Designing a Nanobody Against Phosphoglycerate Mutase

The binder covers a surface of helices and adjoining loops on phosphoglycerate mutase from Phyllobacteriaceae, where charged side chains mingle with nonpolar ones. It is a 113-residue nanobody with three binding loops, CDR1 to CDR3, on a supporting framework. Every structure and binding verdict here is a prediction from computed models, with nothing measured.

Target sequence: MRHAEALTESPTGDDFGRPLSPRGQEGATRIGNAMARFGWLPQRVLVSSAARTRQTWDLLKPAIESPELDCSIEERLYSATAGRVLDMIRESADAVNAVAIIGHNPSMHELALRLASESSDPAAFNLLRQKFPPAGIVRLEFEGSWQTLNPFEARLTHFLRPQDIAE

Starting binder: DVQLVESGGGLVQPGGSLRLSCAASESVVNDYFSAWYRQGPGEQRELVAVIVRRNIIGYADSVKGRFTISRDNAKNMVYLLMSNLRPEDTAVYYCNRDMDAPWGQGTQVTVSS

Predicted complex (target, then binder):
């Protein structure tokens, strides 16, 4: 997932501290509610340490929180490459069935495009190859261990944006 | 490691054309992913055009019908042909061909009258 819409300026005067806009807060809440409705309940959640990604997670969490959910704030995600993000996903224990990443472009968009197999949903893929907007979320499925996840091996099942979700 | 070098940028008037090139220091044999990104002033690096696998192409809505991504595997080159340029296309343009390669220096495109 890419973080929700952020303000252009921050109270601290830097990019790291840029908070969500009011529209971004609403968008994050809508995505969280949609995840709960679809039964998308991650067991491992990796969140970038930036203000906007942490605030996005804080607004998602109430809808999808479970006793099995483990969340970590990861400084590595703030400027991670797509390859670094994939390596972090591969660190997942095989007992974990679902991982969510809350990060930044370009790495979120690039990794999603690289992982998507030929069996991906055509409508979701067609939207994804155009852009990955703030609060955009993609769902990918694959079979096998996390350590063996490679490019073009996951089926892109869904691509959701706040505007795609009925109130 | 693969090194990527972008070239072909410059200053152009609105409605002008440019062709960007991406050279790799070595063959990218196992990667059928080729993309152009751009970063405007105060913005994040965003996708402009992509080739996924052999020939599945995507464009950002803002450039669709004006920009064309292409690849020459024999020359190990990726191109971005930009037509009907607008002031909002002003950015540093970066190519991406390897998931782990560092970003290149990029090539500046400036569109102003």
């Amino acid at each position: 997932m890419r973080h929700a819409e952020a303000l252009t300026e921050s109270p601290t005067g830097d990019d790291f501290g840029r908070p969500l806009s009011p529209r971004g807060q609403e968008g994050a809440t809508r995505i969280g509610n949609a995840m709960a409705r679809f039964g998308w309940l991650p067991q491992r959640v990796l969140v970038s340490s930036a203000a906007r990604t942490r605030q996005t997670w804080d607004l998602l969490k109430p809808a999808i929180e479970s006793p099995e959910l483990d969340c970590s704030i990861e400084e590595r995600l703030y400027s991670a490459t797509a390859g670094r993000v994939l390596d972090m996903i591969r660190e997942s224990a095989d007992a974990v069935n679902a991982v969510a990443i809350i990060g930044h472009n370009p790495s979120m968009h690039e990794l999603a495009l690289r992982l998507a197999s030929e069996s991906s949903d055509p409508a979701a893929f067609n939207l994804l190859r155009q852009k990955f907007p703030p609060a955009g979320i993609v769902r990918l499925e694959f079979e096998g261990s996390w350590q063996t996840l490679n490019p073009f091996e996951a089926r892109l099942t869904h691509f959701l944006r706040p505007q795609d979700i009925a109130e | 490691d693969v090194q990527l070098v972008e070239s072909g940028g410059g200053l152009v008037q609105p409605g002008g054309s440019l062709r960007l090139s991406c050279a790799a220091s070595e063959s990218v044999v196992n990667d059928y992913f080729s993309a152009w990104y751009r970063q405007g002033p105060g913005e994040q690096r965003e996708l402009v055009a992509v080739i996924v696998r052999r020939n599945i192409i995507g464009y950002a809505d803002s450039v669709k019908g004006r920009f064309t991504i292409s690849r020459d595997n024999a020359k190990n080159m990726v191109y971005l042909l930009m037509s009907n340029l607008r002031p909002e296309d002003t950015a540093v343009y970066y190519c991406n061909r390897d998931m782990d390669a560092p970003w290149g220096q990029g090539t500046q495109v400036t569109v102003s009258s």

Numbering runs sequentially along each chain, with no antibody scheme. All mutations are in the binder, and each design is made from and compared with the incumbent, the best design so far.

Q: Is the predicted effect of R54K with D100N on affinity enhancing, neutral or detrimental?

A: Enhancing, and this design becomes the incumbent. Position 54 in CDR2 has no steady target contact either way. In CDR3, Asn100 grazes the target's Gly83 and Arg84, as aspartate did, and now Thr81 too. Elsewhere, the binder's Val50 settles against the target's Leu113, while the binder's Arg53 trades a salt bridge with Glu118 for a hydrogen bond to the Ser117 backbone. Neither mutation can be credited alone.

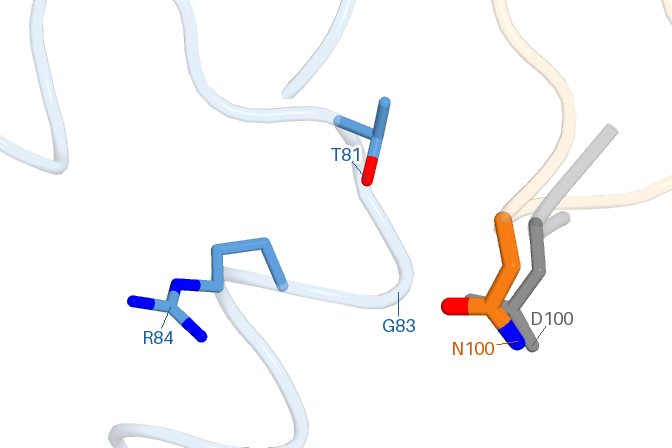
D100N near the target's Thr81, Gly83 and Arg84, with the old side chain gray, the new one orange and target residues blue. The close-ups each come from a single predicted structure, whose polar contacts are dashed; the text follows the consensus of the predictions, so the two can differ.

Q: A colleague expects R53Q with A101F to bind more poorly than the incumbent. Do the models agree?

A: Yes, predicted binding falls. In CDR2, Gln53 keeps arginine's hydrogen bond to the target's Ala116 backbone and its packing on Glu118 and Phe152, but loses Ser117 and Phe125. In CDR3, Phe101 gives up alanine's faint touch on the target's Thr81. Glutamine may be too short to span the site, though either mutation could be responsible.

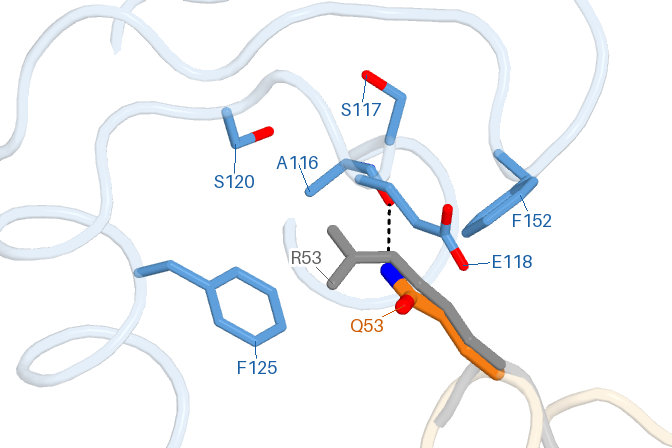
R53Q beside the target's Ala116, Ser117, Glu118, Phe125 and Phe152.

Q: Is the F33E variant expected to bind worse?

A: Yes, far worse. Phe33 in CDR1 rests on the target's Glu110, Leu113 and Arg114, and with glutamate the binder has no reliable modeled placement. The ring probably supplies a broad nonpolar face that a charged side chain cannot.

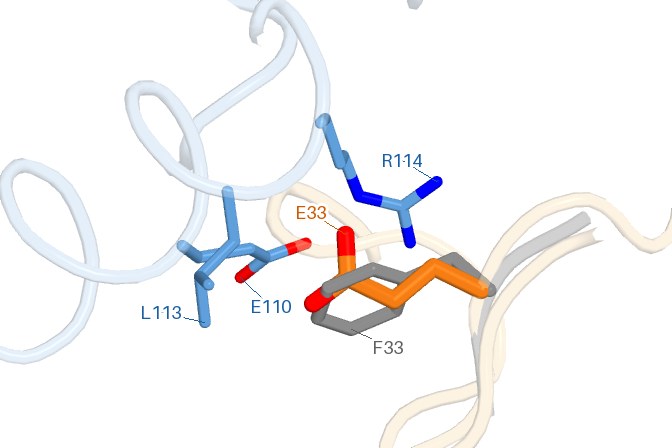
F33E in superimposed designs, with the target's Glu110, Leu113 and Arg114.

Q: Say we engineer in Y32D and I57H. Gain, loss or no real change in predicted binding?

A: Gain, and both mutations are carried forward. Asp32 in CDR1 lies against the target's Phe152, as tyrosine did, and His57 in CDR2 keeps the backbone hydrogen bond to the target's Arg129. The binder's Arg97 gains a backbone bond to Arg114, its Val52 shifts from Phe125 to Phe152, and its Arg53 lets go of Ser117. These exchanges do not clearly explain the gain.

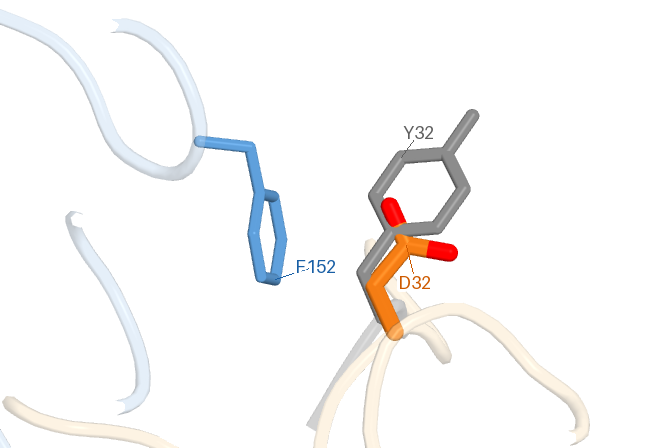
Y32D next to the target's Phe152.

Q: How would you classify the predicted effect of N96Q on affinity?

A: Enhancing, making this the incumbent. Asn96, at the base of CDR3, hydrogen-bonds to the target's Glu110 and Arg114, whereas the longer glutamine only brushes them. Meanwhile the binder's Val52 returns from Phe152 to Phe125, and its Arg53 regains the Ser117 backbone bond. Glutamine may let the neighboring loops seat better, outweighing the lost bonds.

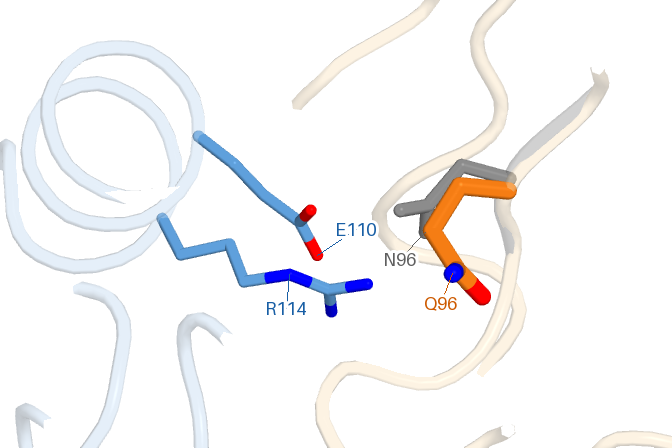
N96Q with the target's Glu110 and Arg114.

Q: My colleague thinks D32N with R53Y would weaken binding. Is that the prediction?

A: Yes, by a wide margin, and the binder sits differently. Asn32 leaves the target's Phe152. Tyr53 loses arginine's bonds to the Ala116 and Ser117 backbone and its packing on Glu118, Phe125 and Phe152. Both new residues end up by the target's Arg54. A rigid ring probably cannot copy arginine's reach and bonding, though D32N may contribute.

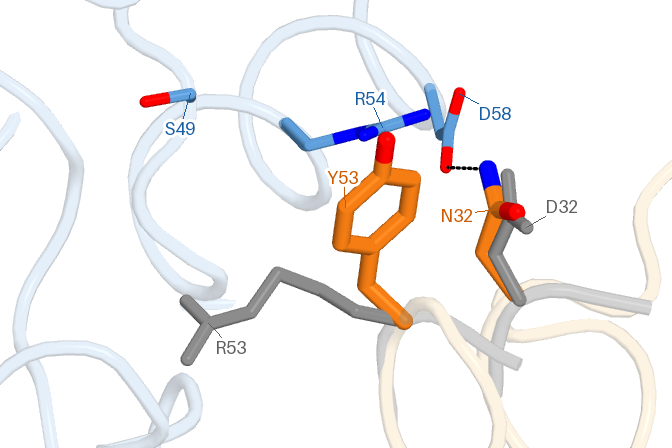
R53Y and D32N in superimposed designs, with the target's Ser49, Arg54 and Asp58.

Q: Is V29A going to bind worse in the model?

A: No, about equally, so the incumbent stays. Neither valine nor alanine at this CDR1 position holds a contact with the target, which likely explains the indifference.

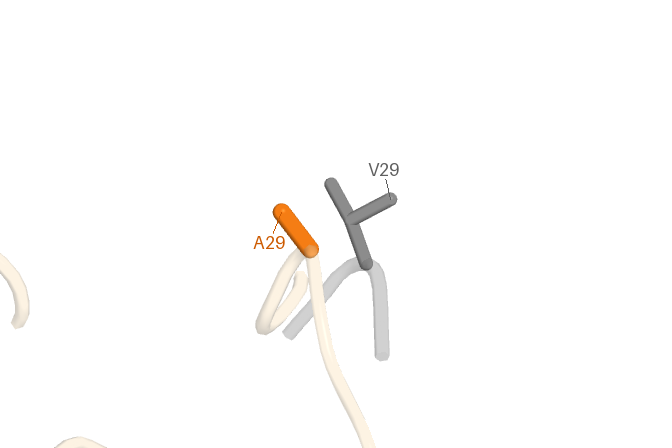
V29A, with no target residue near enough to draw.

Q: Suppose we introduce Q96N and M99I. What happens to predicted binding?

A: A loss. Asn96 restores the hydrogen bonds to the target's Glu110 and Arg114. In CDR3, the branched Ile99 keeps methionine's packing on Ala82, Gly83 and Arg114, but misses Leu86 and Pro151 and drops the backbone bond to Gly83. Since N96Q helped on its own, reversing it plausibly accounts for some of the loss.

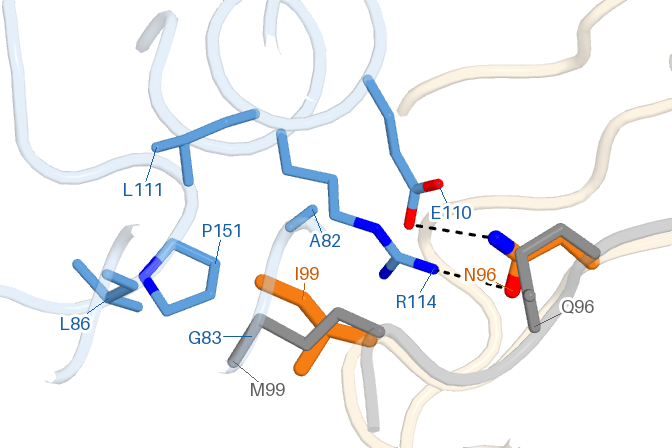
M99I and Q96N among the target's Ala82, Gly83, Leu86, Glu110, Arg114 and Pro151.

Q: Is D98E computed to be enhancing, neutral or detrimental?

A: Neutral, and it is not kept. Either acid at this CDR3 position just skims the target's Arg114, so the extra length yields no salt bridge. The binder's Asn100 moves onto Gly83 without evident benefit.

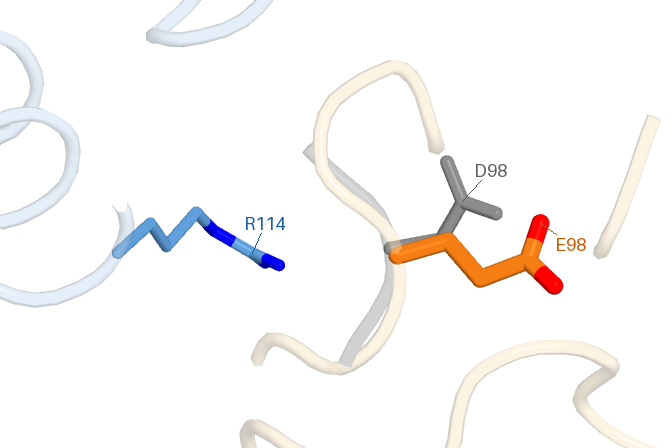
D98E near the target's Arg114.

Q: Would the models back a colleague who says R53W binds more poorly?

A: Yes, predicted binding is much weaker. Tryptophan leaves arginine's site and lies against the target's Phe16, Gly17 and Ala51. The binder's Met99 also loses Pro151 and its Gly83 backbone bond. This lone mutation points to Arg53 as an anchor, probably because a slender chain tipped with hydrogen-bond donors suits the target's exposed backbone.

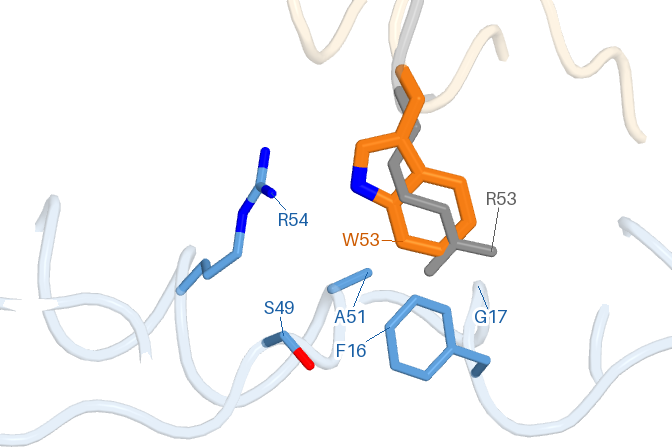
R53W in superimposed designs, with the target's Phe16, Gly17 and Ala51.

Q: Should we expect Y59L to bind worse?

A: No, predicted binding is about equal, and Tyr59 stays. Both side chains at this CDR2 position make only glancing contact with the target's Arg129 and Gln130, so the ring seems to add little.

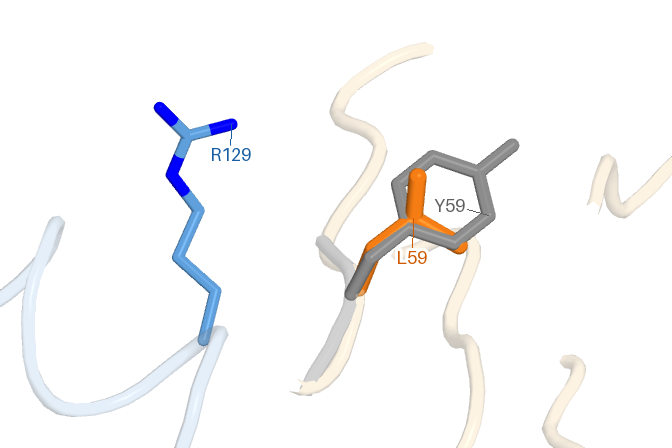
Y59L beside the target's Arg129.

Q: Say we put in F33K. Predicted gain, loss or no real change?

A: A large loss. The ring's packing on the target's Glu110, Leu113 and Arg114 is gone, and no dependable binding arrangement emerges. With both charges faring badly here, the likely need is nonpolar surface.

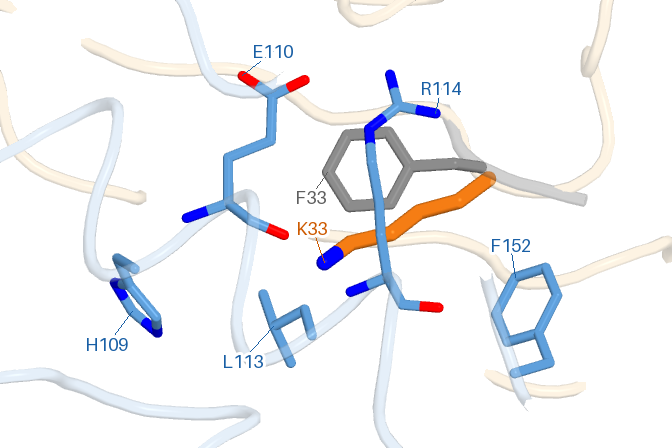
F33K in superimposed designs, with the target's Glu110, Leu113 and Arg114.

Q: How does R53S with H57F classify for predicted affinity?

A: Strongly detrimental, with the binder repositioned. Ser53 abandons arginine's contacts and hydrogen-bonds to the target's Arg54. Phe57 loses the backbone bond to Arg129 and merely grazes Pro11 and Thr12. The effects cannot be separated, but every design lacking the binder's Arg53 has fallen behind.

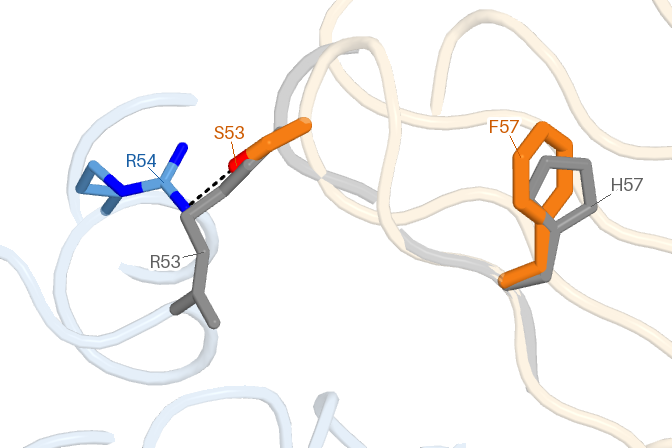
R53S and H57F in superimposed designs, with the target's Arg54.

Q: Is it true, as my colleague thinks, that N55D with R97L is predicted to bind more poorly?

A: No, it is comparable, and the incumbent stands. Position 55 in CDR2 stays clear of the target. Leu97 in CDR3 keeps the hydrogen bond to the target's Arg114, presumably because that bond comes from the binder's backbone.

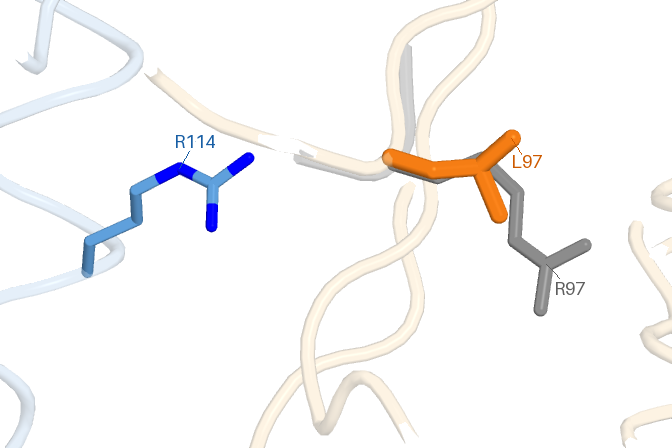
R97L by the target's Arg114.

Q: Is V28I with M99I predicted to bind worse?

A: No, about equally, and neither is adopted. Position 28 in CDR1 has no lasting target contact. Ile99 again holds the target's Ala82, Gly83 and Arg114 while losing Leu86, Pro151 and the Gly83 backbone bond, and the binder's Arg53 loses its Ser117 bond. Isoleucine thus looks tolerable, suggesting that Q96N drove the earlier paired loss.

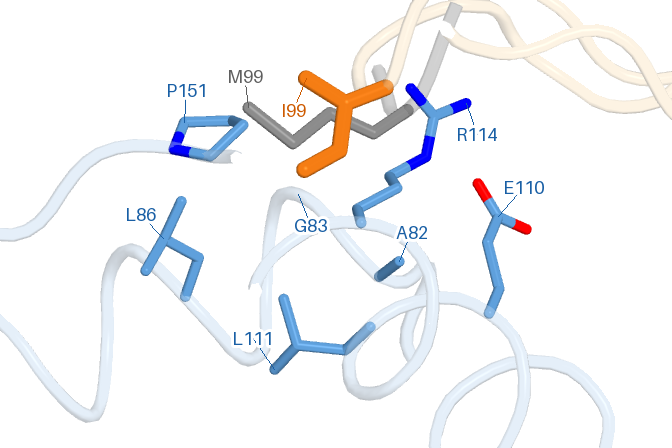
M99I with the target's Ala82, Gly83, Leu86, Arg114 and Pro151.

Q: If we make V52A, does modeled binding gain, lose or hold steady?

A: It loses. Val52 in CDR2 leans on the target's Phe125, and alanine appears too small to reach it. A new backbone bond from the binder's Met99 to Thr81 does not make up the difference.

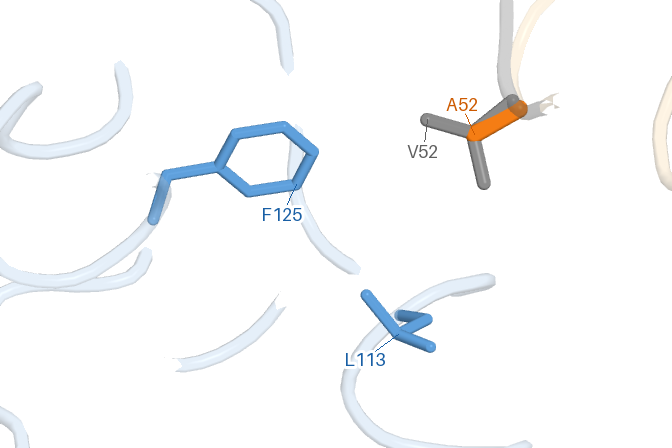
V52A near the target's Leu113 and Phe125.

Q: Is the predicted effect of V50M enhancing, neutral or detrimental?

A: Strongly detrimental. Met50 in CDR2 keeps valine's contact with the target's Leu113 and extends to Phe125 and Arg129. However, the binder's Val52 loses Phe125, and its framework Glu46 loses both a salt bridge to Arg2 and a hydrogen bond to Asn105. The longer chain seems to crowd the interface.

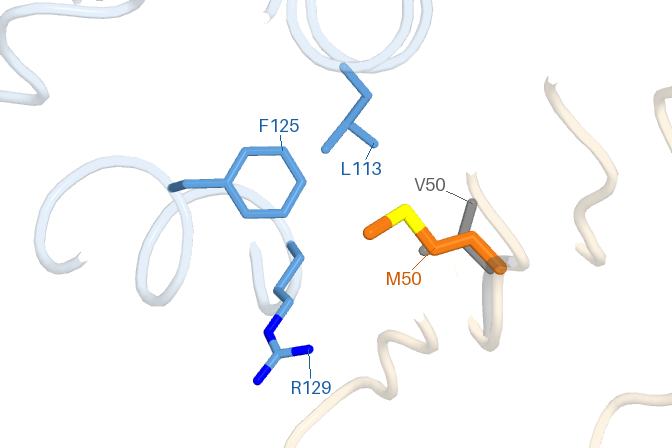
V50M with the target's Leu113, Phe125 and Arg129.

The best design carries Y32D, R54K, I57H, N96Q and D100N. It is predicted to bind far better than the starting nanobody, with a confidently modeled interface.

Final binder: DVQLVESGGGLVQPGGSLRLSCAASESVVNDDFSAWYRQGPGEQRELVAVIVRKNIHGYADSVKGRFTISRDNAKNMVYLLMSNLRPEDTAVYYCQRDMNAPWGQGTQVTVSS

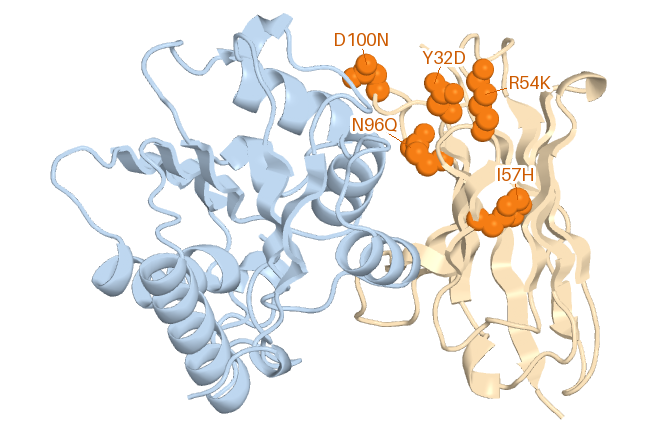
The final complex, with the target pale blue, the binder pale orange and side chains that differ from the start as orange spheres.

The predictions favor a binder with an aromatic ring at 33 over the target's Glu110, Leu113 and Arg114, and arginine at 53 to bond with the Ala116 and Ser117 backbone. They favor compact valines at 50 and 52, against Leu113 and Phe125, and glutamine over asparagine at 96. Position 99 takes methionine, or apparently isoleucine, against the target's Ala82, Gly83 and Arg114, while 57 and 97 bond through their backbones. The binder's framework also takes part, though it was never varied: Tyr37, Arg45 and Trp103 cover the target's Pro106, Leu47 meets His109, and Glu46 pairs with Arg2.

The models argue against charge at 33, replacing Arg53, lengthening Val50 or shrinking Val52. The changes tried at binder positions 28, 29, 55, 59 and 98, which touch the target lightly or not at all, offer no predicted gain.